The target, a DUF1048 domain-containing protein from Lactobacillaceae (possibly a single domain of it): MKISWKKMREDKKWYRDYQAKEKELPETYQTAIKALDAYLMQFWGTDEFMNLLDDMLAIFQENASENVPINALVGDDPVAFADELLAQYQQATWMRKQQDKLRNAFKALKS

The starting design, an 80-residue minibinder: SRDEERLRRRAERVLALAEVARGGMDPEKVARILARYHRVLGLPPDSPETRRYLEAFARFRADPSPETLEALARVAREIA

Structure prediction before any mutation:
């Protein structure tokens, strides 16, 4: 309970700091990454998901600094791009969190 | 198939970056961008085409230059 409140404040601060970095991107990049955020946030399960978002931001920052067109970065299918990120961080997703809860519930039972 | 689509998307990205490089982007920066993509987005499963791509990328990464980038782009055009 006490740890839960502190954790929520830390997560909110982390996300605000992350969004502040996004605001330094060029406008077309900001529009794109915000749309990706809205899709990806629905899959957030554990703190490792922060690493997914940090990796995406780093790609965006690097490509933006070199004036790479957004379509060259993301490709023709933004869902495919997002799903490739999710595939690398499946352990951090909401679905994996639910699977672990189920496994842990059965580990509490003695055989 | 899904594995072929992942490789094709990597190839298309190489072609797009090669075009940016013709506009003046340093090949070493292209190599770092692509290396980050491979690290973050992963690679498709092993195949003869994936091996050809990765071999060309490895040569480009070891010696980033317009020549090695163009060699990588030739492989990418065959895949895309």
């Amino acid at each position: 309970m006490k740890i839960s409140w502190k954790k929520m404040r830390e997560d909110k601060k982390w996300y605000r700091d992350y969004q502040a970095k996004e605001k330094e991107l060029p406008e077309t990049y900001q529009t794109a990454i915000k749309a990706l955020d809205a899709y990806l946030m629905q899959f957030w399960g554990t703190d490792e998901f922060m690493n997914l978002l940090d990796d995406m931001l780093a790609i965006f920052q690097e490509n933006a600094s070199e004036n790479v067109p957004i379509n060259a970065l993301v490709g023709d299918d933004p869902v495919a791009f997002a799903d490739e990120l999710l595939a690398q961080y499946q352990q951090a997703t909401w679905m994996r969190k639910q699977q672990d809860k189920l496994r842990n519930a059965f580990k509490a039972l003695k055989s | 198939s899904r594995d072929e689509e992942r490789l094709r998307r990597r190839a298309e990205r190489v072609l797009a970056l090669a075009e940016v490089a013709r506009g003046g982007m340093d090949p070493e920066k292209v190599a770092r961008i692509l290396a980050r993509y491979h690290r973050v987005l992963g690679l498709p499963p092993d195949s003869p085409e994936t091996r050809r791509y990765l071999e060309a990328f490895a040569r480009f990464r070891a010696d980033p230059s317009p020549e090695t980038l163009e060699a990588l782009a030739r492989v990418a055009r065959e895949i895309a």

The site was largely helical, with hydrophobic residues (Ile59, Val68, Leu73, Phe81, Leu85) among acidic ones (Asp55, Glu62, Glu66, Asp76, Glu84). From the binder's first helix, Arg9 and Arg10 formed salt bridges with target Glu84, and Arg13 hydrogen-bonded to the target backbone at Ala72 and Leu73. Its second helix paired Lys29 and Arg36 with target Glu66 and Glu62, and set Tyr37, Val40 and Leu41 against hydrophobic side chains. All structures and binding effects here were predicted from computer-generated interfaces, not measured.

## Variant 1: positions 9, 36 and 42

Mutating arginine 9 to histidine, arginine 36 to tyrosine and glycine 42 to histidine sharply reduced predicted binding. No reliable bound arrangement emerged. The arginines had paired with target Glu84 and Glu62, so lost charge was a plausible cause, though no mutation could be singled out.

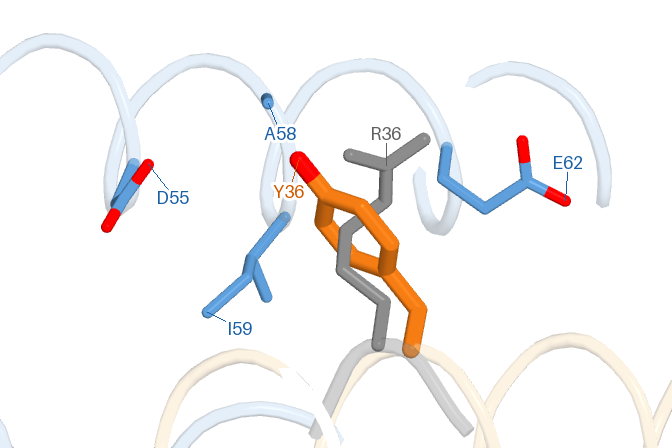
Arginine 36 to tyrosine beside target Asp55, Ala58, Ile59 and Glu62, with the old side chain gray, the new one orange and target residues blue. These views use one predicted model apiece and draw its polar contacts as dashes; only those that persist from model to model count as bonds in the text.

## Variant 2: positions 32, 40 and 42

With arginine 32 to tyrosine, valine 40 to serine and glycine 42 to tyrosine, the modelled interface deteriorated severely. The binder's placement became uncertain. Arg32 and Gly42 had only grazed the target, whereas Val40 had rested on target Asp55 and Ile59, a contact that small, polar serine may have served poorly.

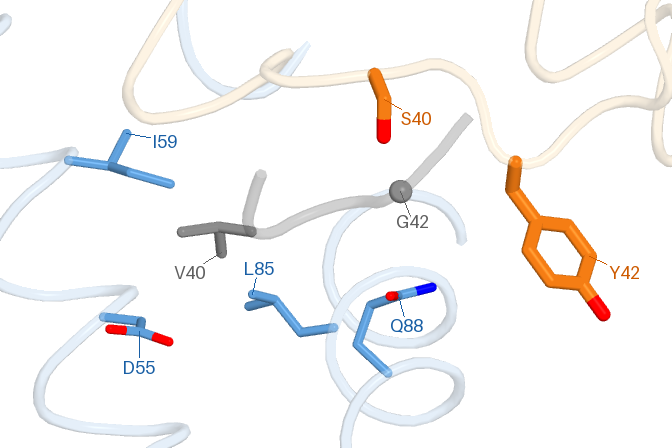
Valine 40 to serine and glycine 42 to tyrosine, overlaid on the earlier pose near target Asp55, Ile59, Leu85 and Gln88.

## Variant 3: position 13

Arginine 13 to phenylalanine was predicted to weaken binding greatly. No convincing complex formed. A phenyl ring cannot donate the hydrogen bonds that arginine had offered the target backbone at Ala72 and Leu73, and in this background nothing appeared to compensate.

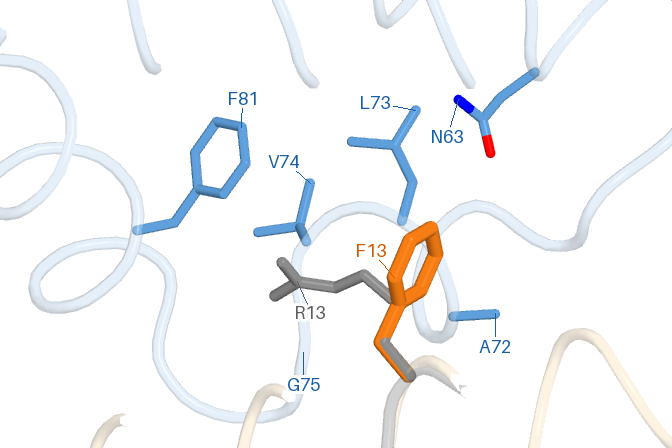
Arginine 13 to phenylalanine, overlaid on the earlier pose near target Ala72, Leu73 and Phe81.

## Variant 4: position 20

Predicted binding was reduced by valine 20 to lysine. Where valine had brushed target Glu66 and Pro69, the longer lysine hydrogen-bonded to the backbone of Asn67. However, binder Ala16 and Leu17 lost their packing against target Ala72 and Val68, which may have outweighed the gain.

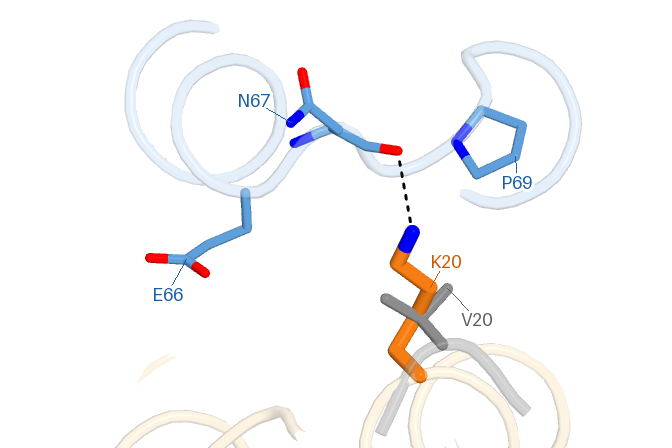
Valine 20 to lysine beside target Glu66, Asn67 and Pro69.

## Variant 5: position 13

Arginine 13 to leucine greatly reduced predicted binding. The binder again had no dependable position. Like phenylalanine, leucine could not replace arginine's hydrogen bonds to the target backbone.

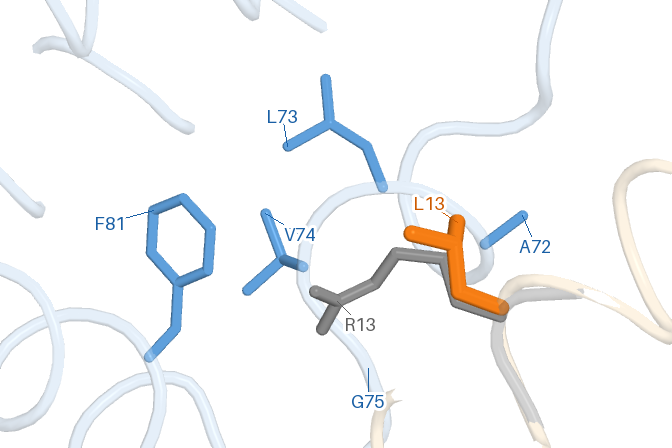
Arginine 13 to leucine, overlaid on the earlier pose near target Ala72, Leu73 and Phe81.

## Variant 6: positions 13 and 33

When arginine 13 to leucine was combined with isoleucine 33 to phenylalanine, the modelled interface deteriorated markedly. Docking remained uncertain. Leu13 had done as much alone, so little could be learned about a ring at position 33, where isoleucine had lain against target Glu62.

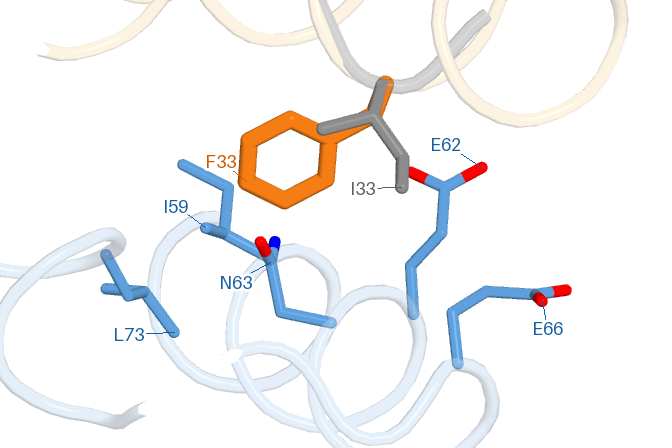
Isoleucine 33 to phenylalanine, overlaid on the earlier pose near target Ile59, Glu62 and Glu66.

## Variant 7: positions 9, 13 and 36

Arginine 9 to valine, arginine 13 to glutamine and arginine 36 to proline were together predicted to weaken binding drastically. No trustworthy complex resulted. The mutations removed charges that had paired with target Glu84 and Glu62, shortened the hydrogen-bond donor at position 13 and put proline in a helix. Any of these could have contributed.

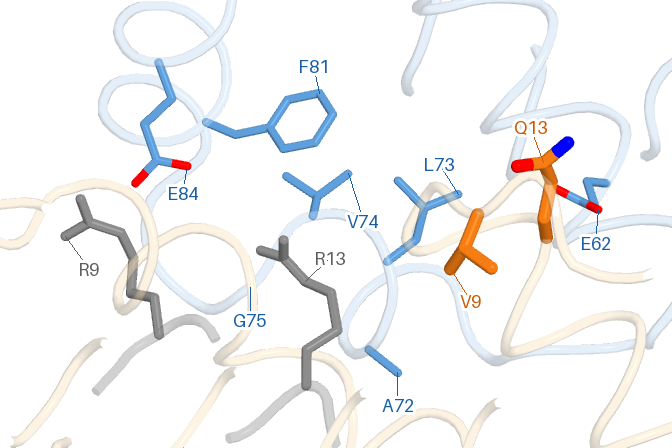
Arginine 13 to glutamine and arginine 9 to valine, overlaid on the earlier pose near target Ala72, Leu73 and Glu84.

## Variant 8: position 25

Methionine 25 to alanine left predicted binding essentially unchanged. This loop residue largely withdrew from target Glu66, while binder Val20 and Ile33 gained contact with it and Ala16 and Leu17 lost their packing. The methionine seemed dispensable, but the starting design remained the current lead.

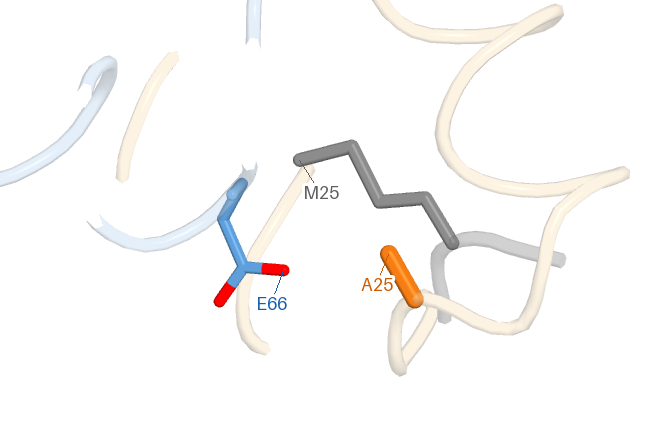
Methionine 25 to alanine beside target Glu66.

## Variant 9: position 36

The modelled interface deteriorated with arginine 36 to phenylalanine. Arginine had lain along target Ala58 and Ile59 and paired with Glu62. The binder now docked differently, with the ring against target Ile59, Phe81, Glu84 and Leu85. The salt bridge had probably helped to set the binder's orientation.

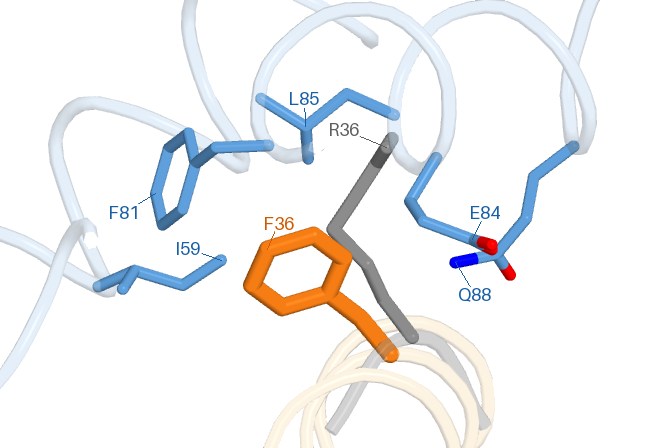
Arginine 36 to phenylalanine, with the old binder overlaid on the new pose near target Ile59, Phe81, Glu84 and Leu85.

## Variant 10: positions 6, 16 and 42

Arginine 6 to glutamate, alanine 16 to lysine and glycine 42 to alanine reduced predicted binding. The new contacts did not explain this. Lys16 kept alanine's contact with target Ala72, adding a salt bridge to Asp76 and a hydrogen bond to the Asn71 backbone. Ala42 met target Ala87 and formed a backbone hydrogen bond with Glu84. Glu6 only skimmed target Glu84, although its negative charge may have been unfavorable there.

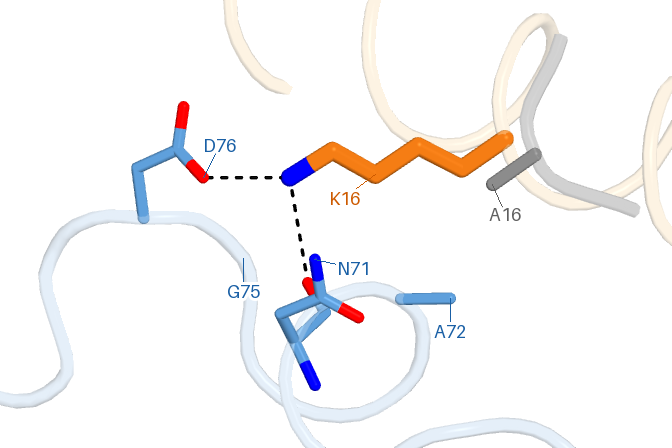
Alanine 16 to lysine beside target Asn71, Ala72, Gly75 and Asp76.

## Variant 11: positions 9, 13 and 17

Predicted binding fell steeply with arginine 9 to tyrosine, arginine 13 to histidine and leucine 17 to glutamate. The binder could not be placed reliably. Its first helix had given up the arginines that engaged target Glu84 and the backbone around Leu73, and gained a charge where leucine had met hydrophobic Val68. Their separate effects were unresolved.

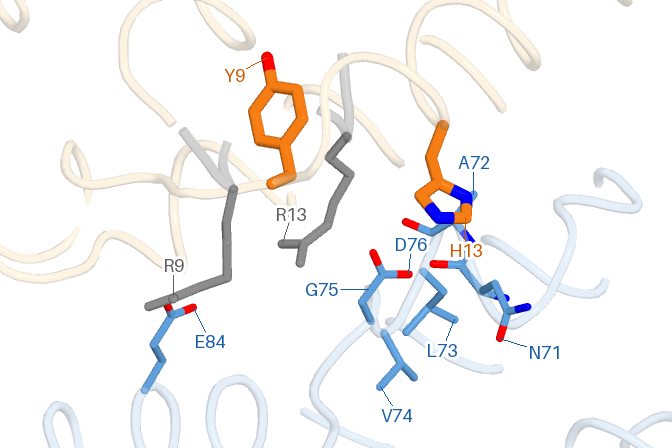
Arginine 13 to histidine and arginine 9 to tyrosine, overlaid on the earlier pose near target Ala72, Leu73 and Glu84.

## Variant 12: positions 9, 17 and 29

Arginine 9 to leucine, leucine 17 to tryptophan and lysine 29 to asparagine were predicted to weaken binding severely. No well-defined complex appeared. Charges facing target Glu84 and Glu66 were gone, and tryptophan may have crowded target Val68, but the cause could not be isolated.

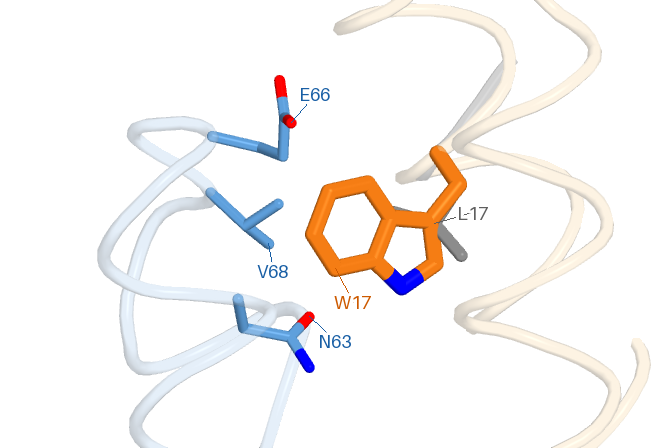
Leucine 17 to tryptophan, overlaid on the earlier pose near target Asn63, Glu66 and Val68.

## Variant 13: position 25

Methionine 25 to glutamate reduced predicted binding. The new side chain still touched target Glu66, as binder Ile33 now did, but brought a like charge close to it. Since alanine had been tolerated here, repulsion was the likely explanation.

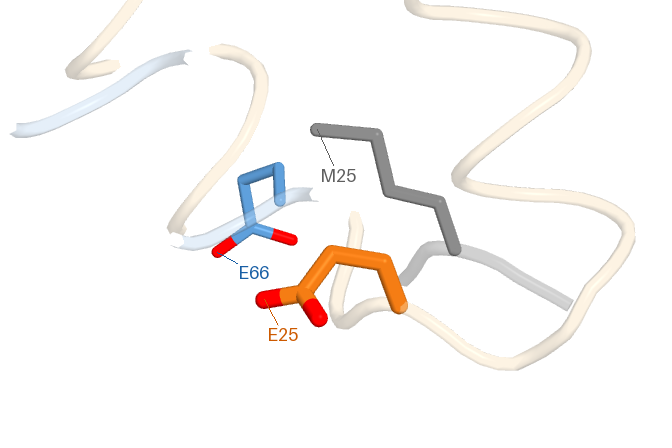
Methionine 25 to glutamate beside target Glu66.

## Variant 14: position 29

With lysine 29 to asparagine, predicted binding improved. A hydrogen bond replaced the salt bridge to target Glu66. Meanwhile binder Arg32 formed salt bridges with target Glu62 and Glu66, and Ile33 gained contact with Glu66. In this background, the shorter side chain may have made room for its neighbors. This variant became the current lead.

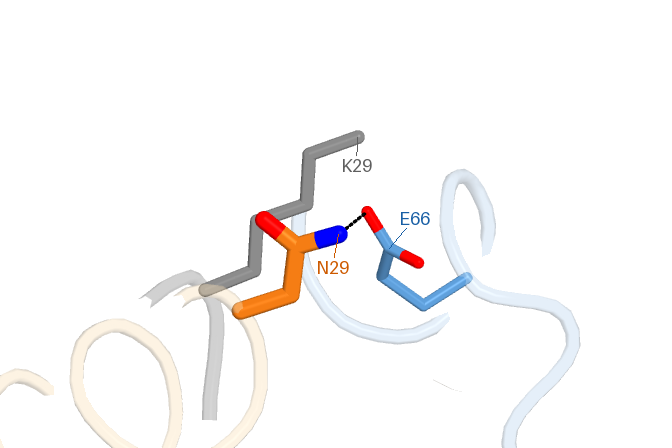
Lysine 29 to asparagine beside target Glu66.

## Variant 15: position 6

Arginine 6 to lysine was predicted to weaken binding relative to the new lead. Arginine had grazed target Glu84 and Gln88, and lysine grazed only Glu84. With the charge conserved, so marginal a difference offered little explanation.

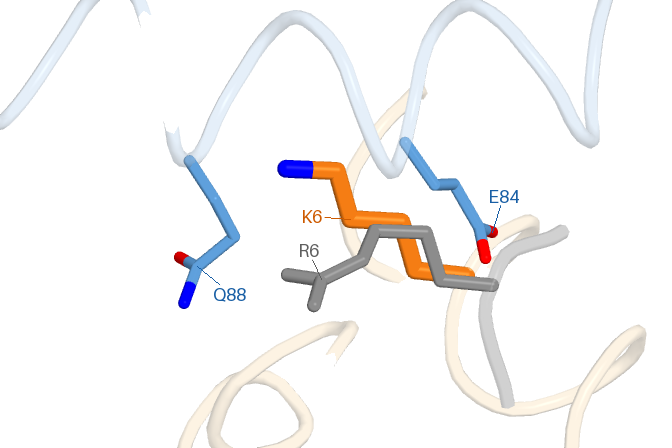
Arginine 6 to lysine beside target Glu84 and Gln88.

## Variant 16: positions 6 and 26

Pairing arginine 6 to lysine with aspartate 26 to proline also reduced predicted binding. Lys6 again lay at the fringe of target Glu84, and loop position 26 had no lasting target contact before or after. The proline did not rescue the lysine mutation.

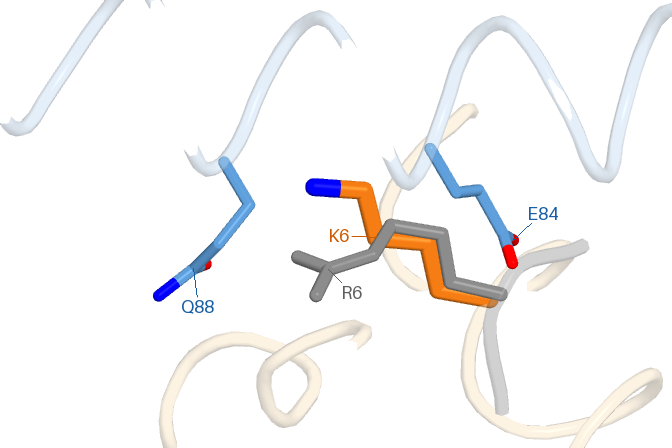
Arginine 6 to lysine, in the double mutant, beside target Glu84 and Gln88.

## Variant 17: positions 13 and 20

Arginine 13 to phenylalanine together with valine 20 to lysine improved the modelled interface. Phe13 traded a hydrogen bond to the backbone of target Leu73 for packing against Ala72 and Leu73, while Lys20 hydrogen-bonded to the target backbone at Glu66 and Asn67. Binder Glu12 no longer lay close to the like charge of target Asp76, although binder Ala16 and Tyr37 lost contact with target Ala72 and Ile59.

Each mutation alone had reduced predicted binding in the starting design. Lys20 may have supplied the polar anchoring that phenylalanine lacked, but Asn29 was now present too and could have mattered. Both mutations entered the current lead.

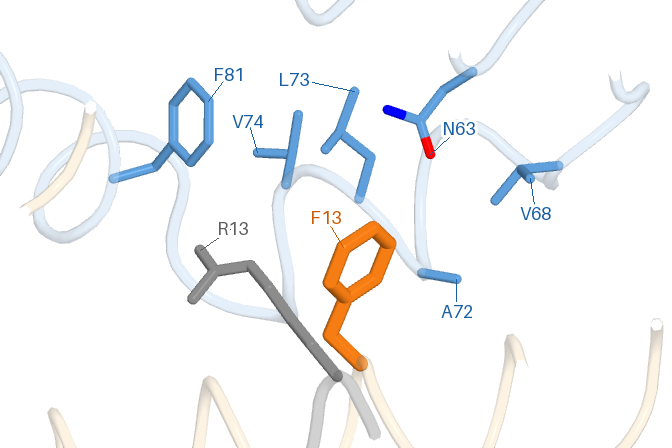
Arginine 13 to phenylalanine beside target Asn63, Val68, Ala72, Leu73 and Phe81.

## Variant 18: position 33

Predicted binding dropped sharply with isoleucine 33 to glycine. The binder no longer docked convincingly. Glycine removed the side chain that had rested against target Glu62 and Glu66, and may also have loosened the binder's second helix.

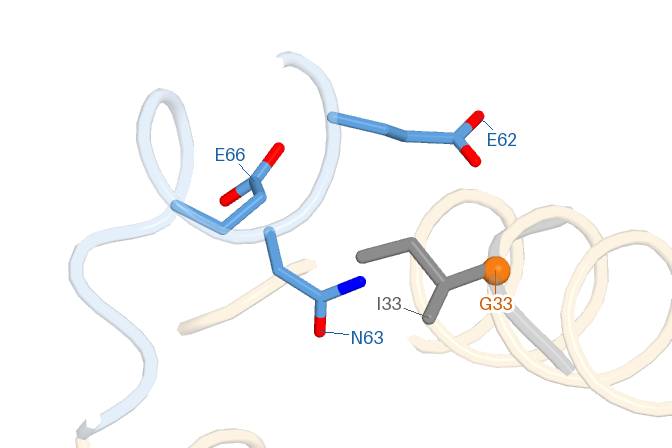
Isoleucine 33 to glycine, overlaid on the earlier pose near target Glu62, Asn63 and Glu66.

## Variant 19: positions 6, 26 and 29

Arginine 6 to lysine, aspartate 26 to proline and asparagine 29 to lysine were predicted to strengthen binding. Lys29 restored the salt bridge to target Glu66, Lys6 settled against target Glu84, and Pro26 made no steady contact. Binder Arg2 gained a salt bridge with target Asp83, and Lys20 met target Val68. Binder Phe13, Leu17 and Arg32 lost packing against target Ala72, Val68 and Glu62, respectively.

Lys6 with Pro26 had earlier reduced predicted binding, and asparagine had outperformed lysine at position 29, so context evidently mattered and no single mutation earned the credit. The whole set was carried forward.

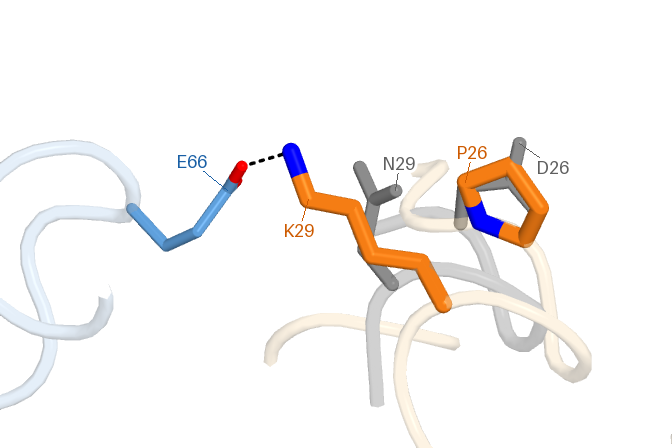
Asparagine 29 to lysine and aspartate 26 to proline, shown with target Glu66.

## What the target favored

Variant 19 was the best design overall, with a confidently modelled interface and predicted binding far better than at the start. It differed from the starting design by Lys6, Phe13, Lys20 and Pro26.

Its sequence: SRDEEKLRRRAEFVLALAEKARGGMPPEKVARILARYHRVLGLPPDSPETRRYLEAFARFRADPSPETLEALARVAREIA

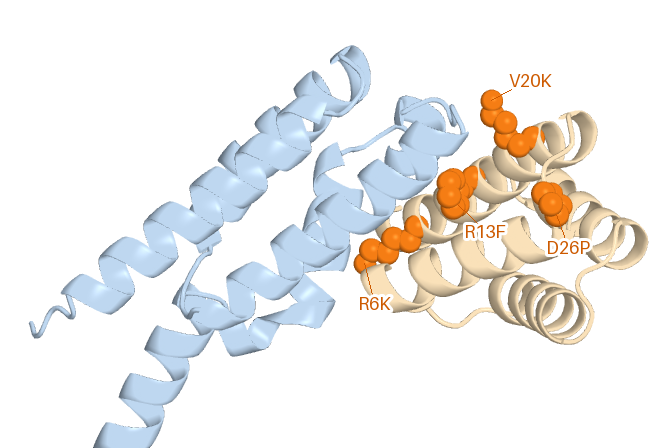
The final complex, with the target pale blue, the binder pale orange and side chains that differ from the start as orange spheres.

The predictions favored positive side chains facing the target's acids: Arg36 at Glu62, Arg9 and Arg10 at Glu84, and Arg2 at Asp83. Of these, only Arg36 was tested alone. Target Glu66 accepted lysine or asparagine at binder position 29, depending on context.

Among these charges, the models favored nonpolar packing, with binder Ile33 against target Glu62, Tyr37 against Leu73, Val40 against Ile59, and Leu41 against Phe81 and Leu85. They also favored a hydrogen-bond donor reaching the target backbone between Glu66 and Leu73. Arg13 filled that role at first. Phenylalanine at position 13, which finally lay against target Asn63, Val68 and Leu73, was favored only in designs that also carried Lys20.

The predictions argued against an acid at binder position 25, glycine at 33, phenylalanine at 36, a hydrophobic residue at 13 without other support, and removing several interface charges at once.